Researcher: The target is a DNA binding protein from an unclassified Caudoviricetes virus, possibly just one domain. The site lies on its helices, and the binder is a nanobody, numbered sequentially rather than by an antibody scheme.

Target sequence: MSEQTPYPQNRRLADARDDILTVHEFLDWCESQDIVLATPDDRDRLVKISEDTVTLVERSFGIDSAAVEAERRAMLESLRRPA

Starting nanobody: QVQLVESGGGSVQAGGSLRLSCAASGQTSSLKLVGWFRQAPGKEREGVAALYIYYGVPYYADSVKGRFTVSLDNAKNTVYLQMNSLKPEDTALYYCAASKGYRRSRVLSDDYDYWGQGTQVTVSA

This is the structural model for those sequences.
Amino acid sequence: MSEQTPYPQNRRLADARDDILTVHEFLDWCESQDIVLATPDDRDRLVKISEDTVTLVERSFGIDSAAVEAERRAMLESLRRPA
Amino acid sequence: QVQLVESGGGSVQAGGSLRLSCAASGQTSSLKLVGWFRQAPGKEREGVAALYIYYGVPYYADSVKGRFTVSLDNAKNTVYLQMNSLKPEDTALYYCAASKGYRRSRVLSDDYDYWGQGTQVTVSA
Repeated sequence: MSEQTPYPQNRRLADARDDILTVHEFLDWCESQDIVLATPDDRDRLVKISEDTVTLVERSFGIDSAAVEAERRAMLESLRRPA
Repeated sequence: QVQLVESGGGSVQAGGSLRLSCAASGQTSSLKLVGWFRQAPGKEREGVAALYIYYGVPYYADSVKGRFTVSLDNAKNTVYLQMNSLKPEDTALYYCAASKGYRRSRVLSDDYDYWGQGTQVTVSA
């Protein structure tokens, strides 16, 4: 009995997308106010995060952005007709 | 800097269908949201549909739900509005608009940064 849950990361993304969009609007507001996200380095100095916004927001919802992209490639390949 | 050009408007009998296109050019990678608006003579402009580009999440006004479908062709940088079961009340000048931000209002024209010139849709009884 094989159990297949194809594309589980994209499923998580779809389930959370309204909340994700709300967080994005908040981050856009932060940018408009010159508010930035920063984390301490190994000397406790605050350094602006370098992670892109999509990756950051998805990670906060327990979603791995690289896995989402790999699943999307697999979905697209499944629609092609290879020889 | 982004330019939006609508096309596909025209005249159709009630119950008919039209597909509008919105071709985007310029720095389109900055866009997060595309909206479709319409304005009938003597009325305020109203939002009818929107699409979050990266997430593919659509929104529809209650007056068009089930009749209109918004979609995106990334290869052509083109957003479509498929309008089915058209009614005379749908007669309006239709505009494509785009935003650089994630706007949860979706239907407030002040939230959109770029606008097309519009394409006329006329639905006869």

Modeller: All structures and binding outcomes here are computed, not measured.

Researcher: The starting nanobody has no reliable pose, so its CDR2 residue Tyr54 has no assignable contacts. Would Y54R improve our hit?

Modeller: Yes, a predicted improvement, and it becomes the running best. Arg54 forms salt bridges with target Glu58 and Glu69, rests against target Val54, and makes a backbone hydrogen bond with target Arg72 despite their like charges. Pairing with the glutamates probably anchors the loop.

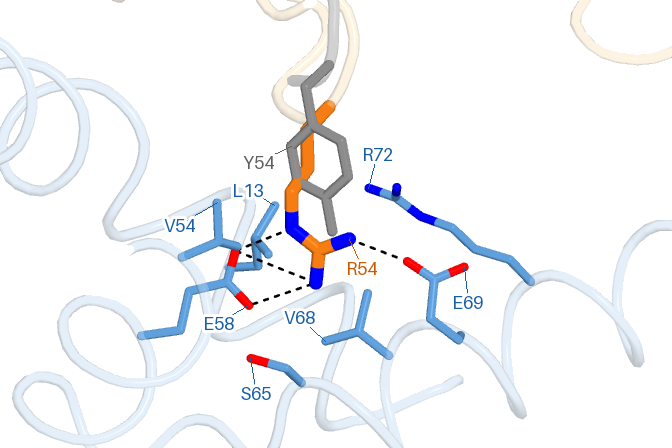
Y54R near target Glu58, Glu69 and Arg72, with the old side chain gray, the new orange and target residues blue. In every panel, a dashed line is a polar contact in that particular model; a bond that most other predictions lack is treated as absent in the text.

Researcher: Binder Tyr55 nestles among target Leu13, Arg17, Ile20, Leu21 and His24; Tyr102, in CDR3, meets target Leu21, His24 and Asp28. After R54K, Y55W and Y102F, is binding more or less avid?

Modeller: Far less, by prediction. No dependable pose remains, and the blame cannot be divided among these conservative mutations.

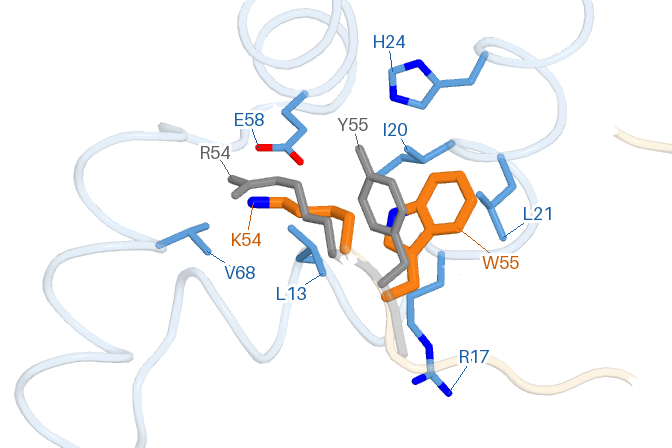
Y55W and R54K, overlaid on the earlier pose, near target Arg17, His24 and Glu58.

Researcher: Would R54Y with Y102K, changing the partners of target Glu69 and Leu21, make a stronger or weaker candidate?

Modeller: Much weaker in the predictions, with no settled placement. Losing the arginine's salt bridges may contribute.

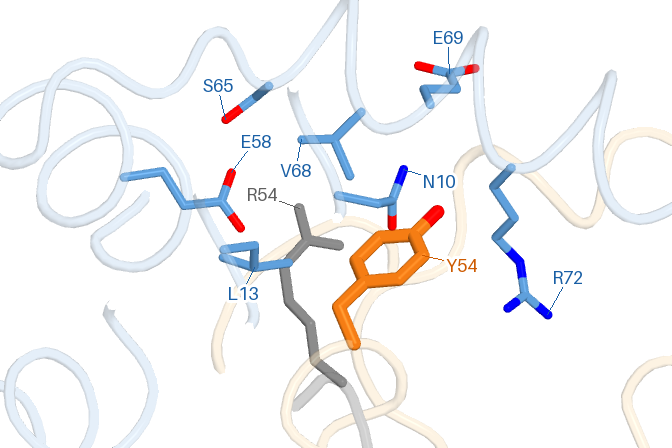
R54Y near target Glu58, Glu69 and Arg72.

Researcher: Would Y55S with Y102K, replacing both rings that lie against target Leu21 and His24, improve on the running best?

Modeller: No, a large predicted setback. The pose becomes uncertain, plausibly because polar side chains replace aromatic packing.

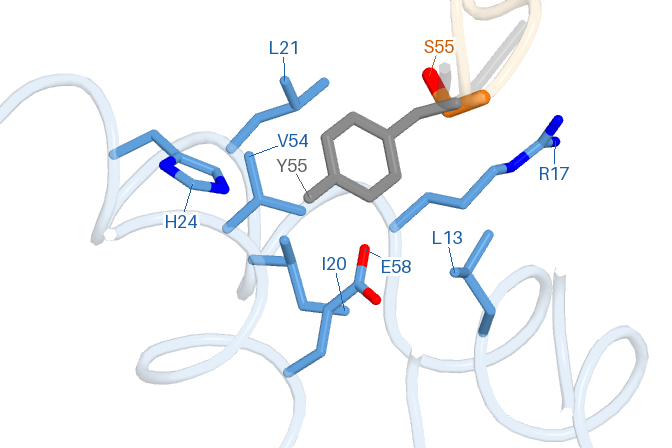
Y55S, overlaid on the earlier pose, near target Ile20, Leu21 and His24.

Researcher: Binder Tyr55 also hydrogen-bonds with target His24 and Glu58, and has a backbone hydrogen bond with Arg17. Is binding more or less avid after Y55V alone?

Modeller: Far less, as modelled, without a credible pose. Valine is hydrophobic but probably lacks the necessary reach and hydroxyl.

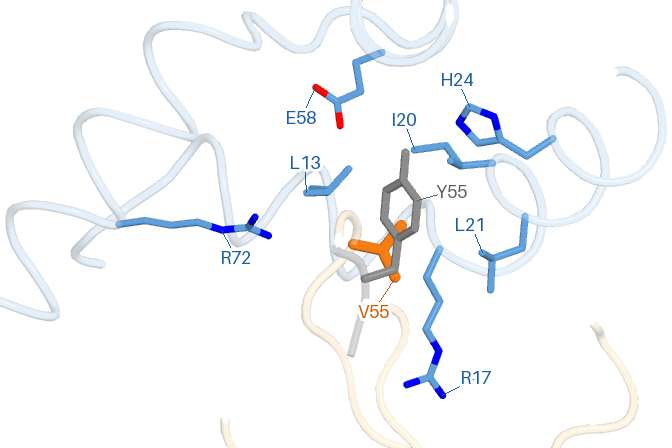
Y55V near target Leu13, His24 and Glu58.

Researcher: Binder Arg106 pairs with target Glu25. Is a candidate with Y55L, Y102L and R106N stronger or weaker?

Modeller: Much weaker, computationally, and its placement is unresolved. Leucines may substitute poorly for the rings, though no mutation is isolated.

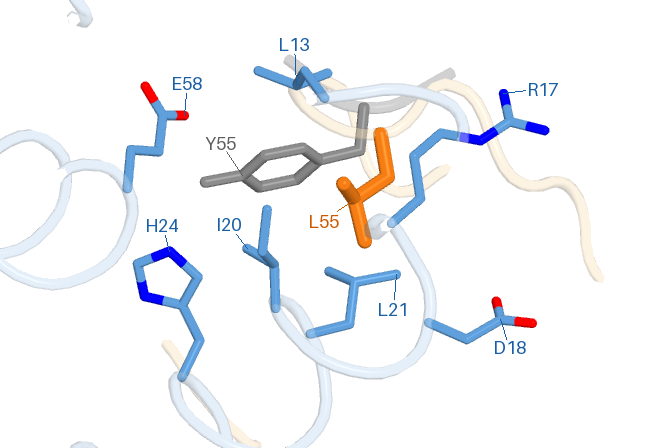
Y55L, overlaid on the earlier pose, near target Arg17, Ile20 and Leu21.

Researcher: Binder Gly101 grazes target Asp28, and binder Arg104 leans on target Glu25. Would G101N, R104K and R106H improve our hit?

Modeller: No, a predicted setback. Asn101 and Lys104 keep those contacts, but His106 lets go of target Glu25, and binder Arg103 loses its salt bridge to target Asp28. Reduced charge pairing may be responsible.

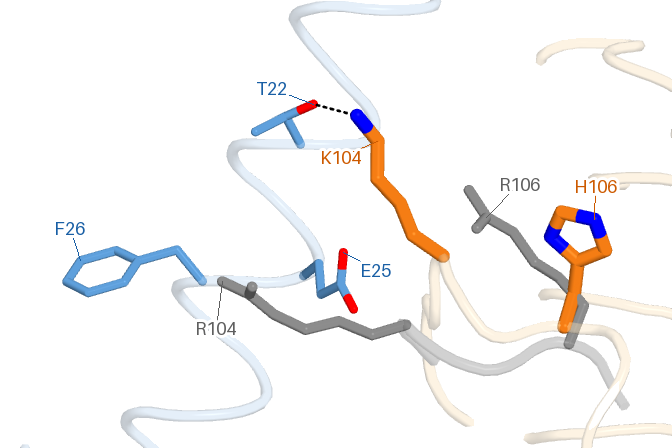
R104K and R106H near target Thr22, Glu25 and Phe26.

Researcher: After G101S and R104H, again beside target Asp28 and Glu25, is binding more or less avid?

Modeller: Apparently neither; predicted binding is about unchanged. Both contacts persist, although binder Arg103 loses its bridge. The running best still carries only Y54R.

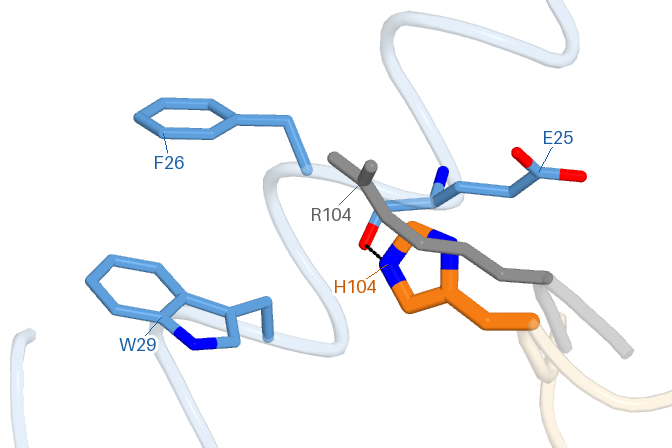
R104H near target Glu25, Phe26 and Trp29.

Researcher: Would R54T, replacing the arginine that bridges target Glu58 and Glu69, be stronger or weaker?

Modeller: Far weaker, by prediction, with no trustworthy pose. Short, neutral threonine cannot form those salt bridges, which likely explains it.

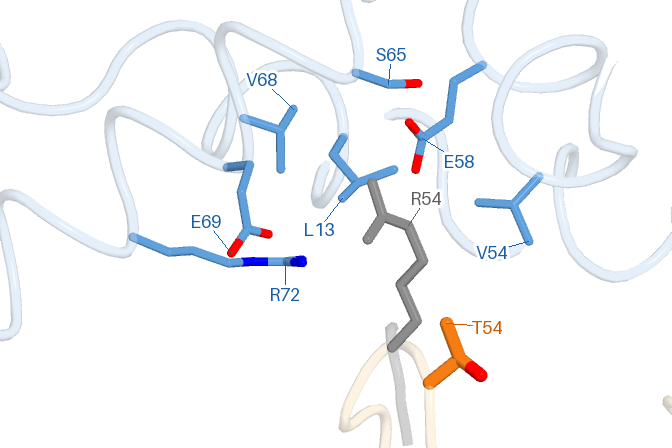
R54T near target Val54, Glu58 and Glu69.

Researcher: Binder Gly56 brushes target Arg17. Would G56D, together with G101R and Y102F beside target Asp28, be an improvement?

Modeller: Yes, in the predictions, and all three carry forward. Asp56 makes a backbone hydrogen bond with target Arg17, and Arg101 a salt bridge with target Glu31. Phe102 adds packing against target Val54 but lacks the backbone bond to Asp28, while binder Tyr55 settles against target Glu58. Any of the gains could contribute.

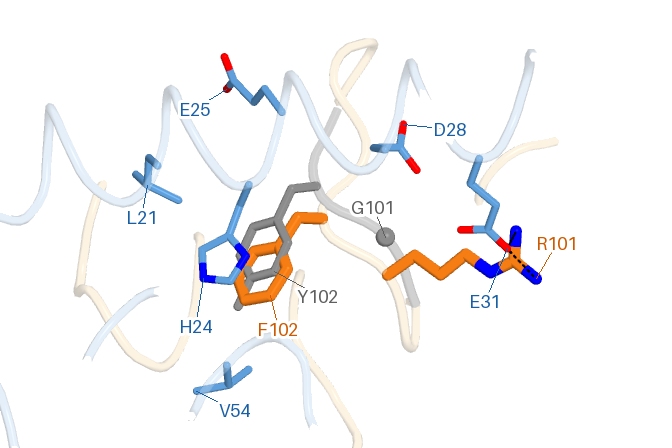
Y102F and G101R near target His24, Glu31 and Val54.

Researcher: Y55L, R101H and F102R change the partners of target Leu21, His24 and Glu31. More or less avid?

Modeller: Much less, as computed, with no clear binding position. Removing both rings is a plausible cause.

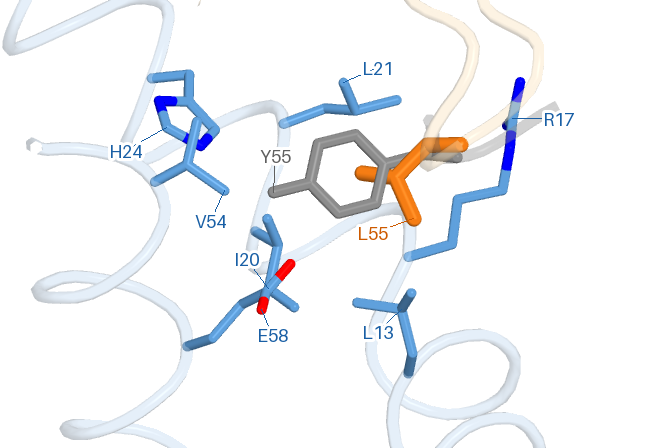
Y55L near target Leu21, His24 and Glu58.

Researcher: Binder Arg104 still rests on target Glu25. Is R104S stronger or weaker?

Modeller: Neither; it is predicted to be roughly equivalent and is not kept. Ser104 has no lasting contact and binder Arg103 loses its bridge, so both interactions seem dispensable here.

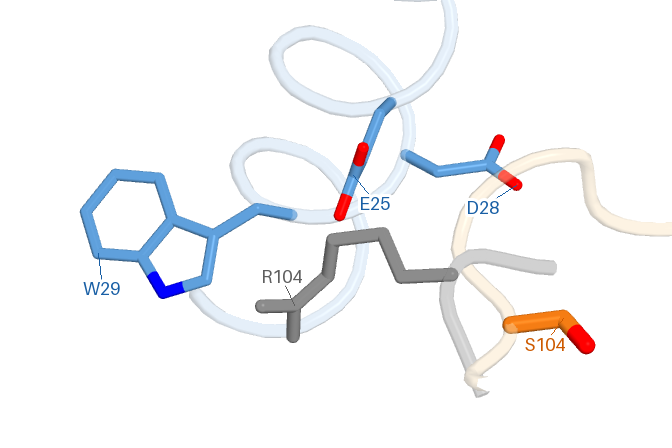
R104S near target Glu25, Asp28 and Trp29.

Researcher: Would R54Y alone, restoring tyrosine where arginine meets target Glu58 and Glu69, improve the running best?

Modeller: No, a large predicted setback, leaving no reliable pose. The newer mutations apparently cannot replace that charge pairing.

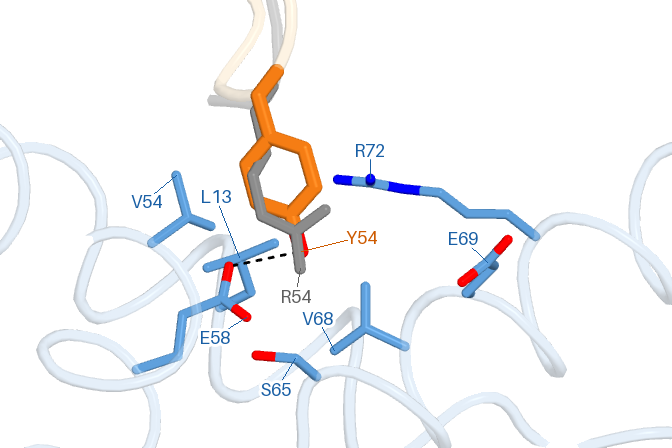
R54Y near target Val54, Glu58 and Glu69.

Researcher: R54P and R101E both replace arginines paired with target glutamates. Is binding more or less avid?

Modeller: Far less, as modelled, and the pose is undetermined. Proline might distort CDR2, and Glu101 might repel target Glu31.

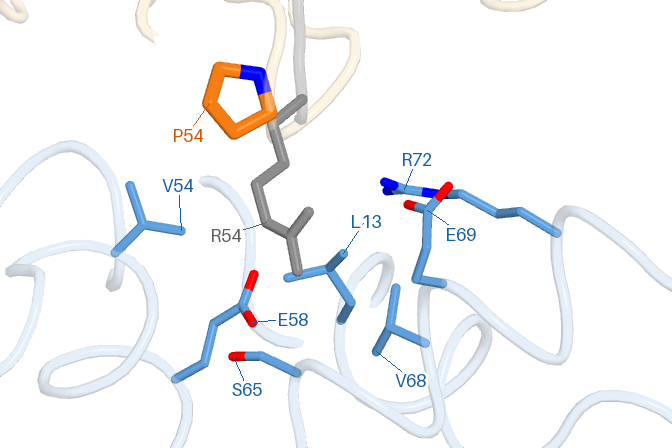
R54P near target Glu58, Glu69 and Arg72.

Researcher: Binder Phe102 lies against target Leu21, His24 and Val54. Is F102L a stronger or weaker candidate?

Modeller: Weaker, by prediction. Leu102 retains only target His24, and binder Tyr55 loses its packing against target Glu58. Leucine probably covers too little surface.

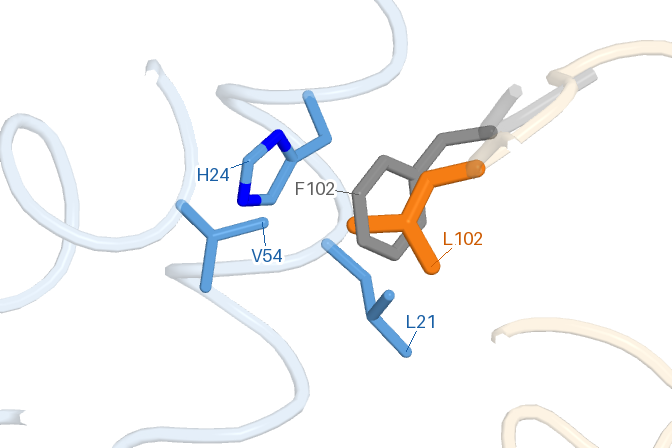
F102L near target Leu21, His24 and Val54.

Researcher: Would F102S, at that same patch, improve our hit?

Modeller: No, a large computed setback, without a convincing pose. Small, polar serine presumably offers even less packing.

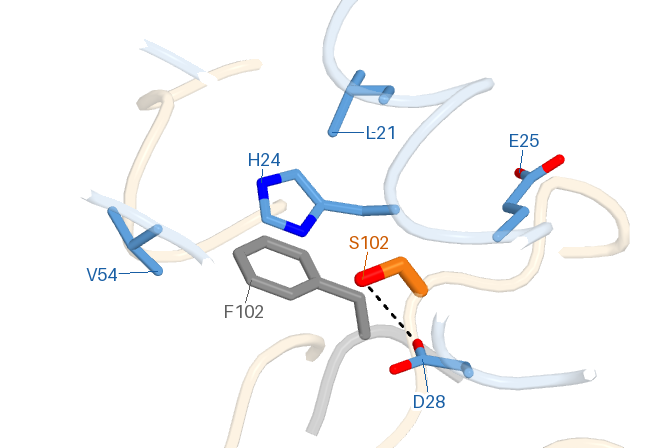
F102S near target Leu21, His24 and Asp28.

Researcher: In CDR2, binder Tyr52 touches target Leu21 and hydrogen-bonds with Glu25; binder Ser105 has no stable contact. After Y52I and S105D, is binding more or less avid?

Modeller: More avid, by prediction, making this the running best. Ile52 keeps only target Leu21, and Asp105 has no steady partner. Binder Arg101 gains packing and Phe102 a backbone hydrogen bond with target Asp28, while binder Arg104 shifts its packing from target Glu25 to Leu21. Binder Asp56 and Arg106 lose their bonds to the target. The loops may have resettled, but neither mutation can be credited alone.

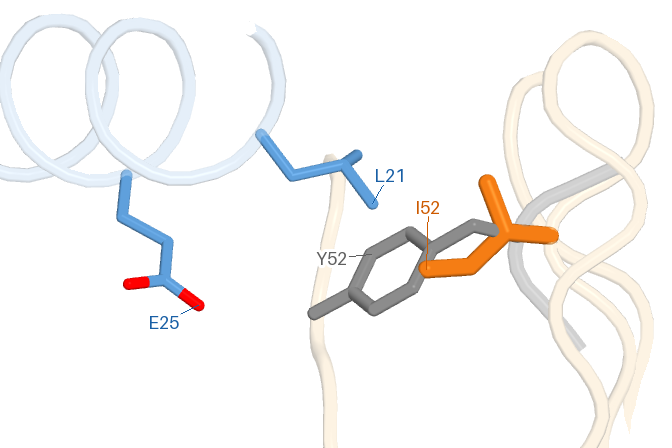
Y52I near target Leu21 and Glu25.

Researcher: Binder Arg103 forms a salt bridge with target Asp28. Is R103S stronger or weaker?

Modeller: Far weaker, as modelled. Ser103 only skims target Glu25 and Asp28; binder Arg101 loses its packing against target Asp28, and binder Arg104 its contacts with target Leu21 and Thr22. Earlier candidates lose the bridge harmlessly, so this wider loosening may matter more.

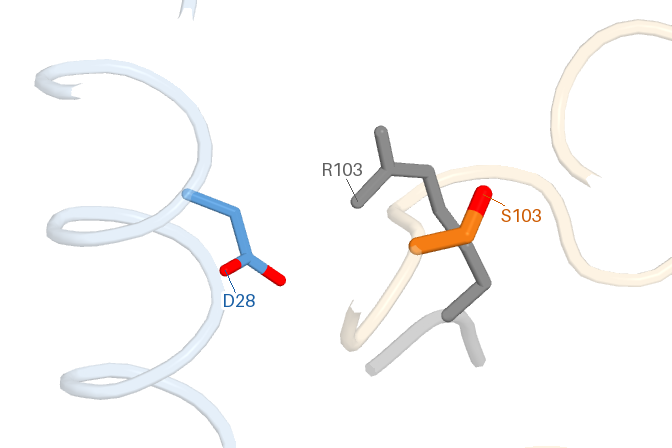
R103S near target Asp28.

Researcher: Would F102Y, adding a hydroxyl to the ring against target Leu21, His24 and Val54, be an improvement?

Modeller: No, a large predicted setback. Tyr102 keeps only target His24, and binder Arg101 no longer rests on target Asp28. The hydroxyl may fit this loop arrangement poorly, although earlier designs accommodate tyrosine.

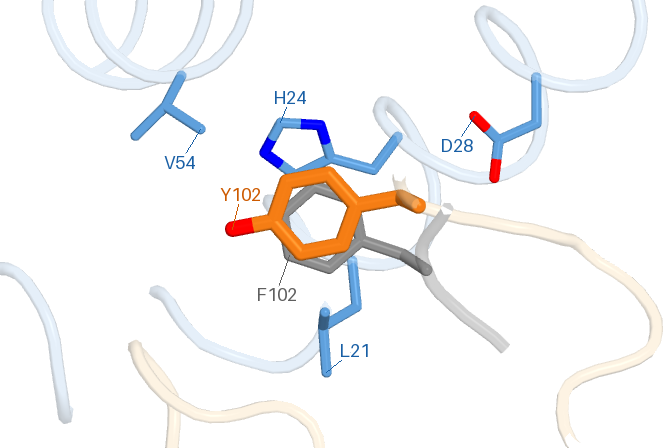
F102Y near target Leu21, His24, Asp28 and Val54.

Researcher: Which design is best overall?

Modeller: The one carrying Y52I, Y54R, G56D, G101R, Y102F and S105D. It is predicted to be far better than the start, with moderate confidence in its interface.

Final sequence: QVQLVESGGGSVQAGGSLRLSCAASGQTSSLKLVGWFRQAPGKEREGVAALIIRYDVPYYADSVKGRFTVSLDNAKNTVYLQMNSLKPEDTALYYCAASKRFRRDRVLSDDYDYWGQGTQVTVSA

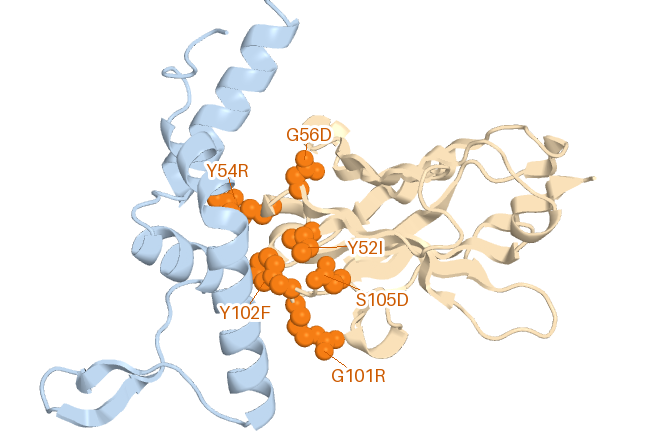
The final complex, with the target pale blue, the binder pale orange and side chains differing from the start as orange spheres.

Researcher: What does this target want from a binder?

Modeller: In CDR2, the predictions favor arginine at 54, reaching target Glu58 and Glu69, and tyrosine at 55, combining hydrophobic packing with hydrogen bonds to target His24 and Glu58. In CDR3, they favor phenylalanine at 102, covering target Leu21, His24 and Val54, and arginine at 103, facing target Asp28. Binder position 104 looks more tolerant, at least in earlier designs, while the mutations at 52, 56, 101 and 105 are supported only in combination. The predictions argue against neutral residues at binder position 54, smaller side chains at 55 or 102, and, in the final design, tyrosine at 102 or serine at 103.